Client: A phenylalanine stands out among the alanines and acidic residues on one helix of my target, integration host factor subunit alpha from Bacillota. What does a binder need there?

The target sequence is: MNKNELLEKVSLASGLTKKESEAAINAFLETLTDVLKAGDKISLKGFGTFEVRTREARMGRNPRTGETMEIAASKVPAFKASSALKNVVNGK

The starting minibinder, 63 residues long, is: SSGEWVRGMSREEKIKLLEIMYFLIVILLERARGEKDEERRRWLLETASATRDRAQEVIEELQ

This is the structural model for those sequences.
């Protein structure tokens, strides 16, 4: 399912026009991005939590030279599904 | 037009739609305030205005 198909379903379910649904989806994604960029999380009751997980810097070895090299720290956006969402997906 | 399908909605469904519309209007106006690109800001403001007009139509259907 692509974005346009999702927008049509959201429009039908909500009563919003397609333009309003697009605006709502874009605003949601932009807000989510801003919140995660700030290192915060968004918890949606009954659905799940969007958060940022940290992978710490560590030392590794250059496989060609054998010398140690730093593997830089990184941040990874993640989603943790709620139990309610997991149950729905499994037919409960 | 948009008014036709609204007439087919229950009172509860219309109230939920209004809640979504007002939330959307607030978000669009907030995003427009921070938006530096004039064309994108105009689009956000125009969409908010159109949603506000449609929300008034839904309110009139509840009365």
């Amino acid at each position: 399912m692509n974005k346009n198909e999702l927008l049509e379903k959201v429009s039908l379910a909500s009563g919003l026009t397609k333009k309003e649904s697009e605006a709502a989806i874009n605003a949601f994604l932009e807000t989510l991005t801003d919140v995660l960029k700030a290192g915060d999380k968004i918890s949606l009751k009954g659905f799940g939590t969007f958060e940022v997980r940290t992978r710490e810097a560590r030392m590794g070895r250059n496989p060609r030279t054998g010398e140690t090299m730093e593997i830089a720290a990184s941040k990874v956006p993640a989603f943790k599904a709620s139990s309610a969402l997991k149950n729905v997906v499994n037919g409960k | 037009s948009s008014g036709e399908w609204v007439r087919g909605m229950s009172r509860e469904e219309k109230i939920k739609l209004l809640e979504i519309m007002y939330f959307l209007i607030v978000i669009l106006l907030e995003r427009a305030r921070g938006e530096k690109d004039e064309e994108r800001r105009r689009w956000l403001l125009e969409t908010a205005s159109a949603t506000r007009d449609r929300a008034q139509e839904v309110i009139e259907e509840l009365q």

Consultant: Each candidate is compared with the reference, meaning the best design so far. All structures and binding changes here are computed predictions, not measurements. The starting design has no reliable placement on the target, so its contacts are unknown.

Client: What happens with Ile20 to Phe, in the binder's first helix?

Consultant: The modelled interaction is about the same, and the reference stays. The binder's position remains uncertain, so I can't assign the ring a partner.

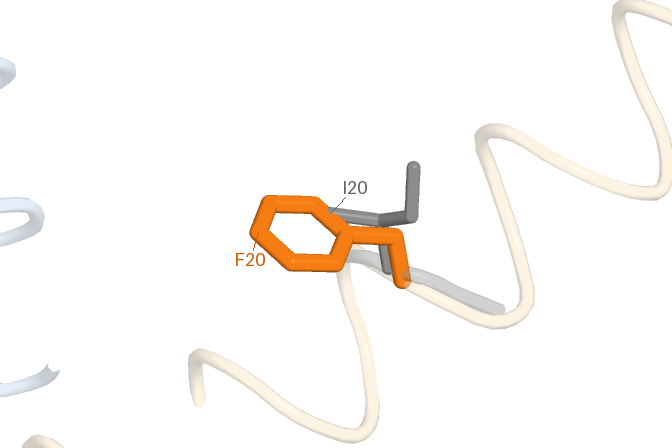
Binder Ile20 to Phe, with the old binder laid onto the new pose, the old side chain gray and the new one orange; target residues, blue in close-ups, are too distant to be drawn. Here and below, any dashes link polar atoms that lie close in one sampled model; the description keeps to bonds found in a majority of the models.

Client: And Leu24 to Phe, a turn along that helix?

Consultant: It scores below the reference. The side chain stays hydrophobic and gets bulkier, but neither version has dependable contacts to explain the drop.

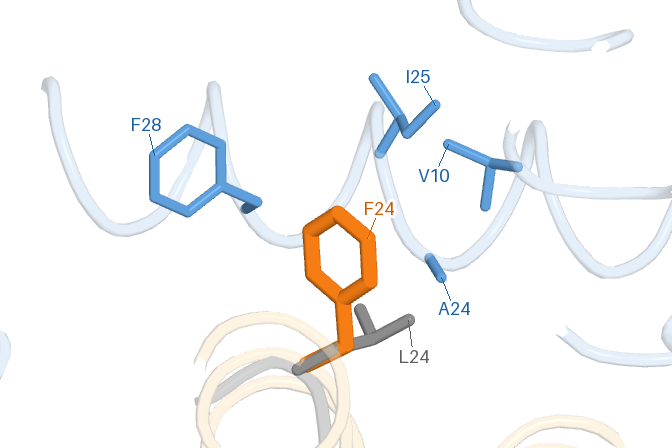
Binder Leu24 to Phe, overlaid on the new pose, with target Val10, Ala24, Ile25 and Phe28.

Client: What about Leu24 to Asp?

Consultant: That is computed to be unfavorable too. An aromatic ring and a short acid both fall behind leucine, which may suggest a preference for a medium aliphatic side chain, though the placement is still unresolved.

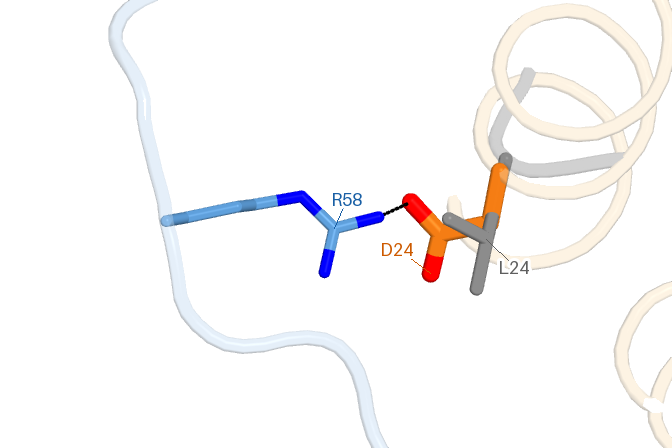
Binder Leu24 to Asp, overlaid on the new pose, with target Arg58.

Client: How does Arg31 to His fare, farther along the binder's first helix?

Consultant: It is predicted to bind worse. Histidine is shorter and mostly uncharged, but without a settled complex I can't say which difference matters.

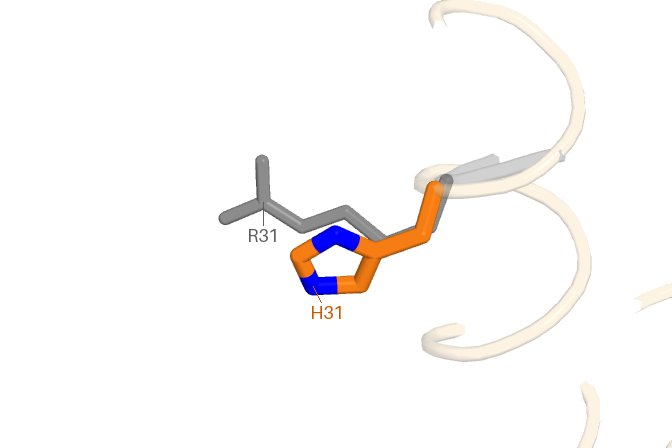
Binder Arg31 to His, overlaid on the new pose, with no target residue near enough to draw.

Client: Suppose the binder mutation is Leu17 to Glu, earlier in that helix.

Consultant: The modelled interaction gets weaker. A negative charge replaces a hydrophobic group, and there are no trustworthy contacts to show why that costs something.

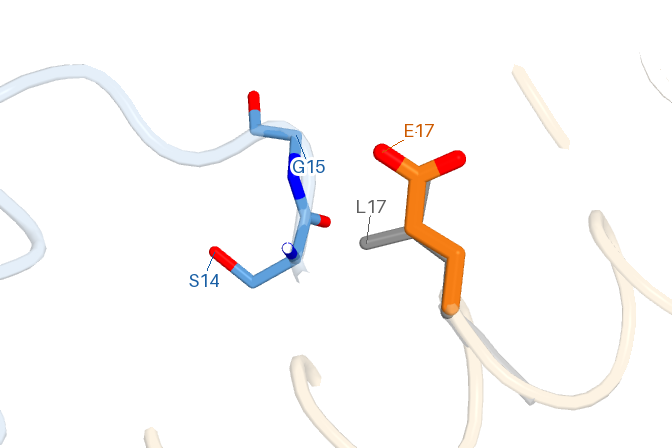
Binder Leu17 to Glu, overlaid on the new pose, with target Ser14 and Gly15.

Client: And binder Arg31 to Phe?

Consultant: This candidate scores below the starting design, and its position is also uncertain. Since neither ring matches arginine, length or positive charge may matter here.

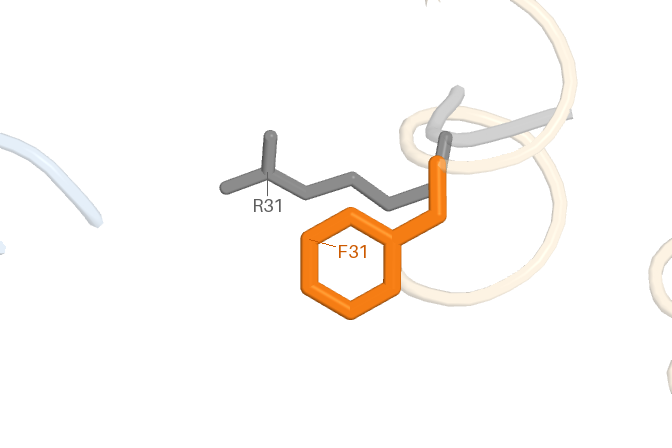
Binder Arg31 to Phe, overlaid on the new pose, with no target residue in drawing range.

Client: What does Met21 to His do, also in the binder's first helix?

Consultant: It is computed to be favorable and becomes the reference. The binder now has a defined placement, with His21 hydrogen bonding to the backbone of target Ser14. Histidine's ring can donate a hydrogen bond that methionine's side chain cannot, which plausibly helps locate the binder at the end of this target helix.

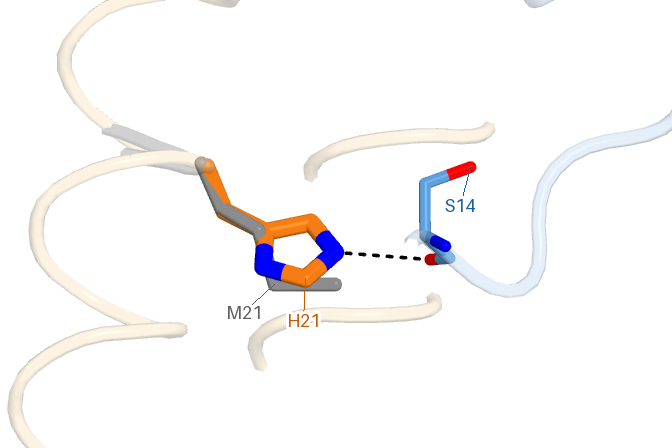
Binder Met21 to His, overlaid on the new pose, with target Ser14.

Client: With His21 in place, what about Ile20 to Phe? The binder's isoleucine has no consistent contact with the target.

Consultant: The modelled interaction gets much stronger, and Phe20 joins His21 in the reference. The ring rests against target Ser14. Elsewhere, binder Leu28 gains contact with target Ala24, while binder Ala50 leaves target Glu20.

The larger side chain probably reaches a surface that isoleucine misses. The same mutation makes no clear difference in the starting design, so its value appears to depend on His21 positioning the helix.

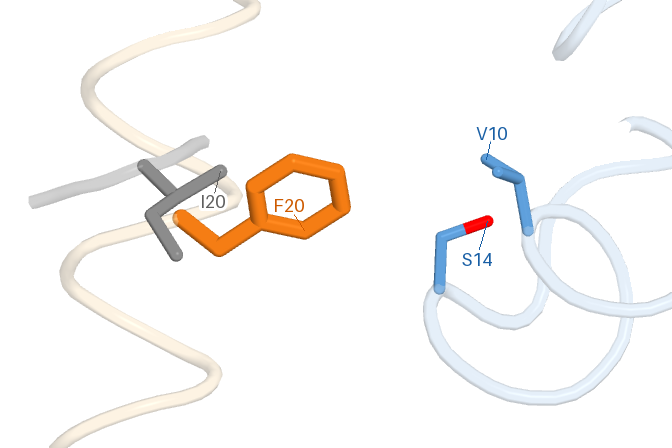
Binder Ile20 to Phe, with target Val10 and Ser14.

Client: In the binder's second helix, Arg54 lies against Gly15 in a target loop. How does Arg54 to His compare?

Consultant: It scores far below the reference, and the binder no longer has a reliable placement. Glycine leaves the loop's backbone accessible, and histidine may be too short or rigid to lie along it as arginine does.

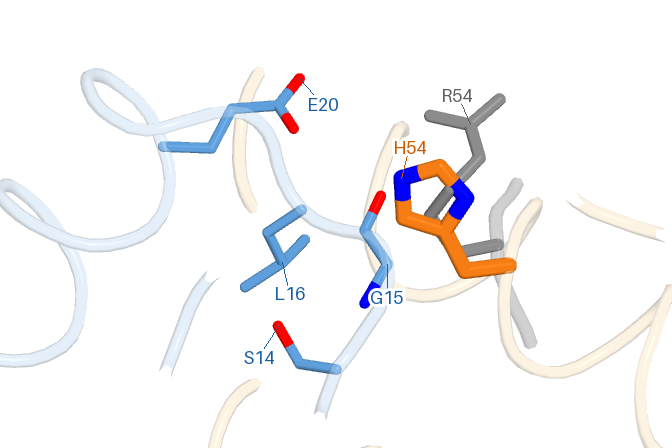
Binder Arg54 to His, with target Ser14, Gly15, Leu16 and Glu20.

Client: Binder Leu17 only grazes target Ala13 and Ser14. What follows from Leu17 to Lys?

Consultant: The candidate is predicted to bind worse. Lysine forms a hydrogen bond to the backbone of target Ala13, and binder His21 gains packing against target Ser14. However, binder Phe20 loses its contact with that serine, and binder Leu28 loses target Ala24. The new bond may come at the expense of the overall fit. With glutamate also unfavorable, this position seems to prefer leucine to either charge.

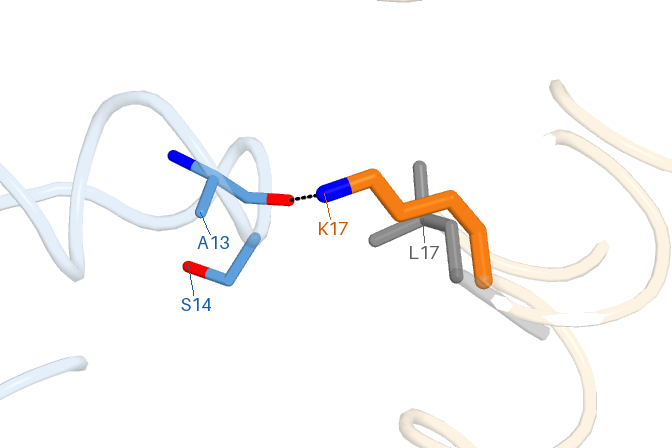
Binder Leu17 to Lys, with target Ala13 and Ser14.

Client: Back at the contact with target Gly15, what about binder Arg54 to Lys?

Consultant: The modelled interaction gets weaker, though the loss is smaller than with histidine. Lysine still touches Gly15, so the contacts alone don't explain it. Positive charge is apparently not enough, and arginine's broad, flat tip may cover the loop better.

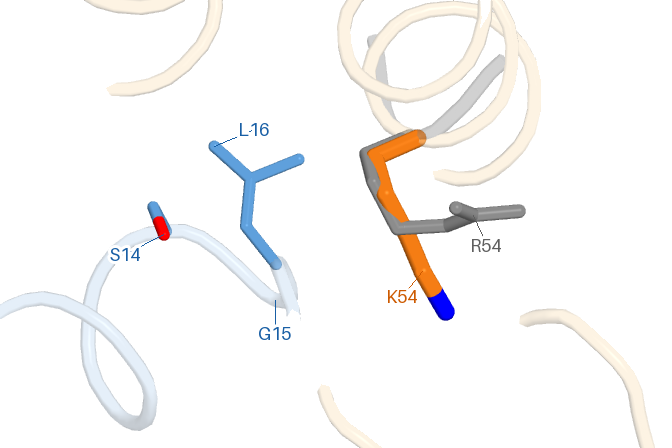
Binder Arg54 to Lys, with target Ser14, Gly15 and Leu16.

Client: Binder Arg31 now lies against target Ala27 and Glu30, and forms salt bridges with Glu30 and Asp34. What happens with Arg31 to Glu?

Consultant: That is computed to be strongly unfavorable, and the arrangement of the complex becomes uncertain. The likely cause is that an acid facing two target acids turns attraction into repulsion.

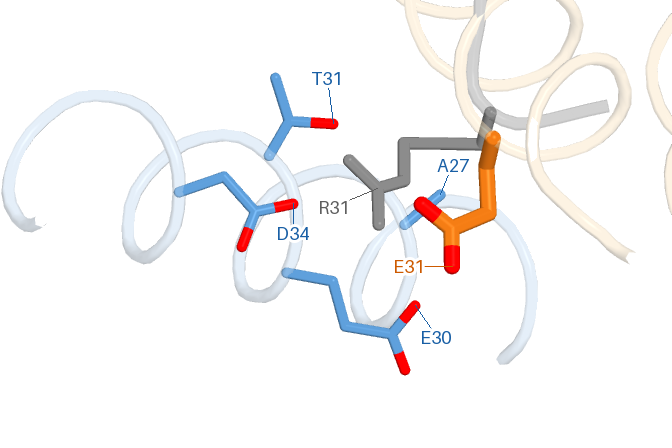
Binder Arg31 to Glu, with target Ala27, Glu30, Thr31 and Asp34.

Client: And Arg31 to Met, at the same acidic patch?

Consultant: It is predicted to bind much worse, again without a dependable placement. Methionine is long and flexible but cannot form salt bridges. Taken with histidine, phenylalanine and glutamate, this suggests that the patch needs a positive partner, and that merely avoiding repulsion won't do.

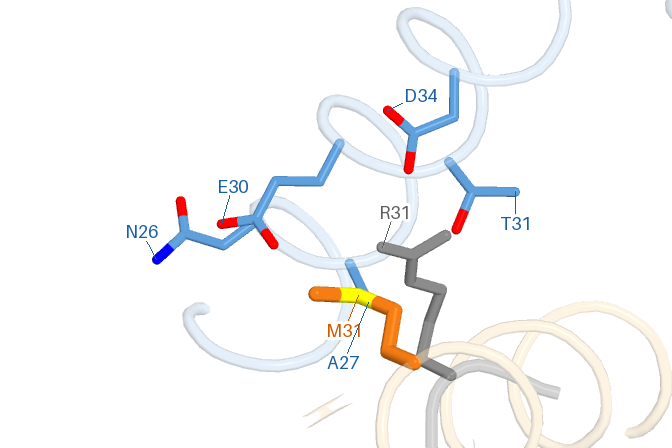
Binder Arg31 to Met, with target Asn26, Ala27, Glu30, Thr31 and Asp34.

Client: Binder Ile27 sits against target Ala27, Thr31 and that phenylalanine, Phe28. How does Ile27 to Ser do?

Consultant: It scores far below the reference. Serine still touches target Ala27 and Phe28, but not Thr31. Binder Leu28 picks up target Ala27, while binder Phe23 loses target Phe28, binder Thr47 loses target Ala23, and binder Arg31 loses its salt bridge to target Glu30. A small polar group probably suits this largely hydrophobic surface poorly and lets the neighboring contacts shift.

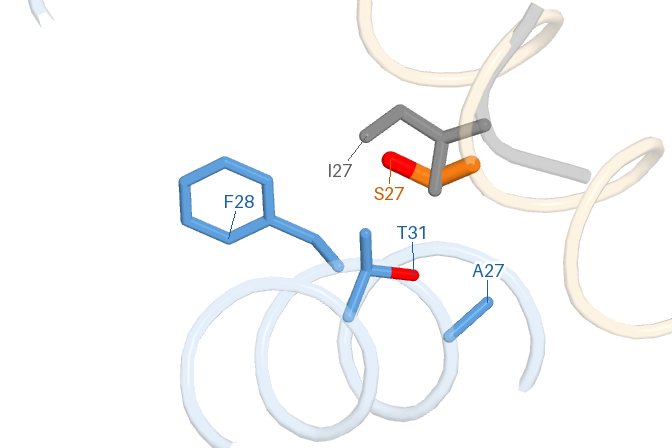
Binder Ile27 to Ser, with target Ala27, Phe28 and Thr31.

Client: Thr47, in the binder's second helix, touches target Glu20 and Ala23. What about Thr47 to Val?

Consultant: The candidate is predicted to bind better and becomes the reference, keeping His21 and Phe20. Valine touches the same target residues. It has nearly threonine's shape, with a methyl in place of the hydroxyl, so it probably makes a better match for the alanine and the nonpolar stem of the glutamate.

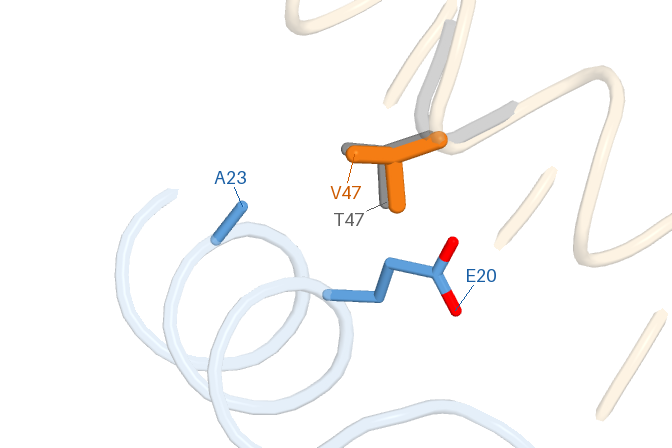
Binder Thr47 to Val, with target Glu20 and Ala23.

Client: In this reference, binder Ile27 contacts target Ala27 and Phe28. What does Ile27 to Ala do?

Consultant: The modelled interaction gets weaker, so isoleucine stays. The new alanine keeps both partners. Binder Phe20 gains target Val10, binder Leu28 gains target Ala27, and binder Arg31 hydrogen bonds to target Thr31. Yet, as with serine, binder Phe23 loses target Phe28 and the salt bridge to target Glu30 disappears. Since alanine is nonpolar, the shared losses suggest that isoleucine's bulk helps hold its neighbors in position.

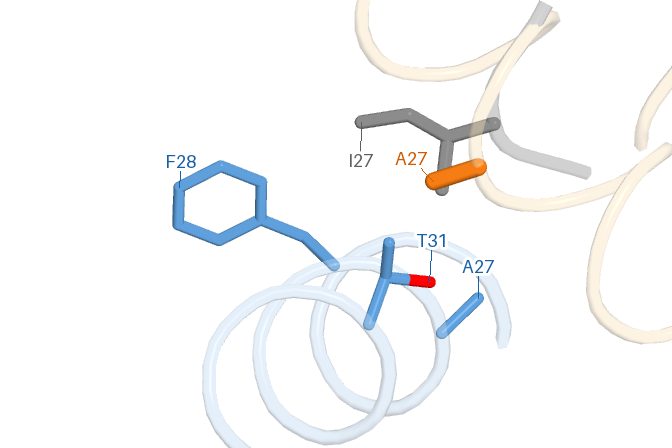
Binder Ile27 to Ala, with target Ala27, Phe28 and Thr31.

Client: Which design ranks highest overall?

Consultant: The one combining Met21 to His, Ile20 to Phe and Thr47 to Val. It scores far above the start, and its interface is predicted with confidence.

Its sequence is: SSGEWVRGMSREEKIKLLEFHYFLIVILLERARGEKDEERRRWLLEVASATRDRAQEVIEELQ

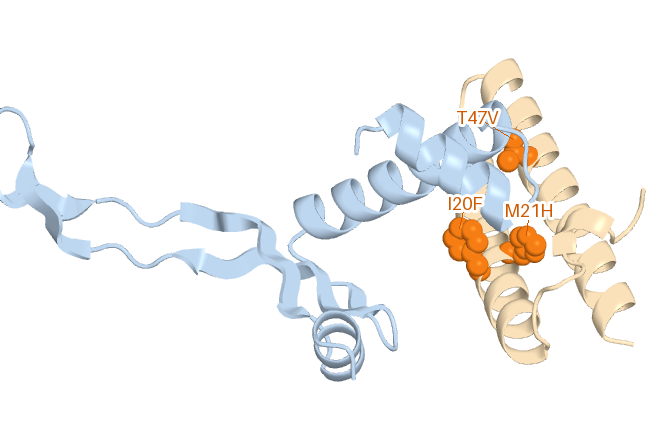
The whole final complex, with the target pale blue, the binder pale orange and the side chains that differ from the start as orange spheres.

Client: So what does this target want from a binder?

Consultant: The predictions favor a hydrophobic center on the binder's first helix. Its Phe23 meets target Phe28 and Leu44, its Ile27 meets target Ala27 and Phe28, and its Leu24 and Leu28 cover target Ala24. From the second helix, Trp43 and Val47 lie against target Glu20 and Ala23, with the tryptophan also reaching target Lys19.

At one edge, they favor binder Arg31 paired with target Glu30 and Asp34. At the other, binder His21 bonds to the backbone of target Ser14, binder Arg54 covers target Gly15, and binder Trp5 touches both. Binder Phe20 is favored alongside His21, although it has no steady target contact in the final complex. The roles of binder Trp5, Phe23, Leu28 and Trp43 rest on modelled contacts alone.

On the binder, the predictions argue against shrinking Ile27, replacing Arg31 or Arg54, putting a charge at position 17, or exchanging Leu24 for Phe or Asp. They favor side chains that preserve the fit of the whole face, since an added hydrogen bond may not repay the packing lost elsewhere.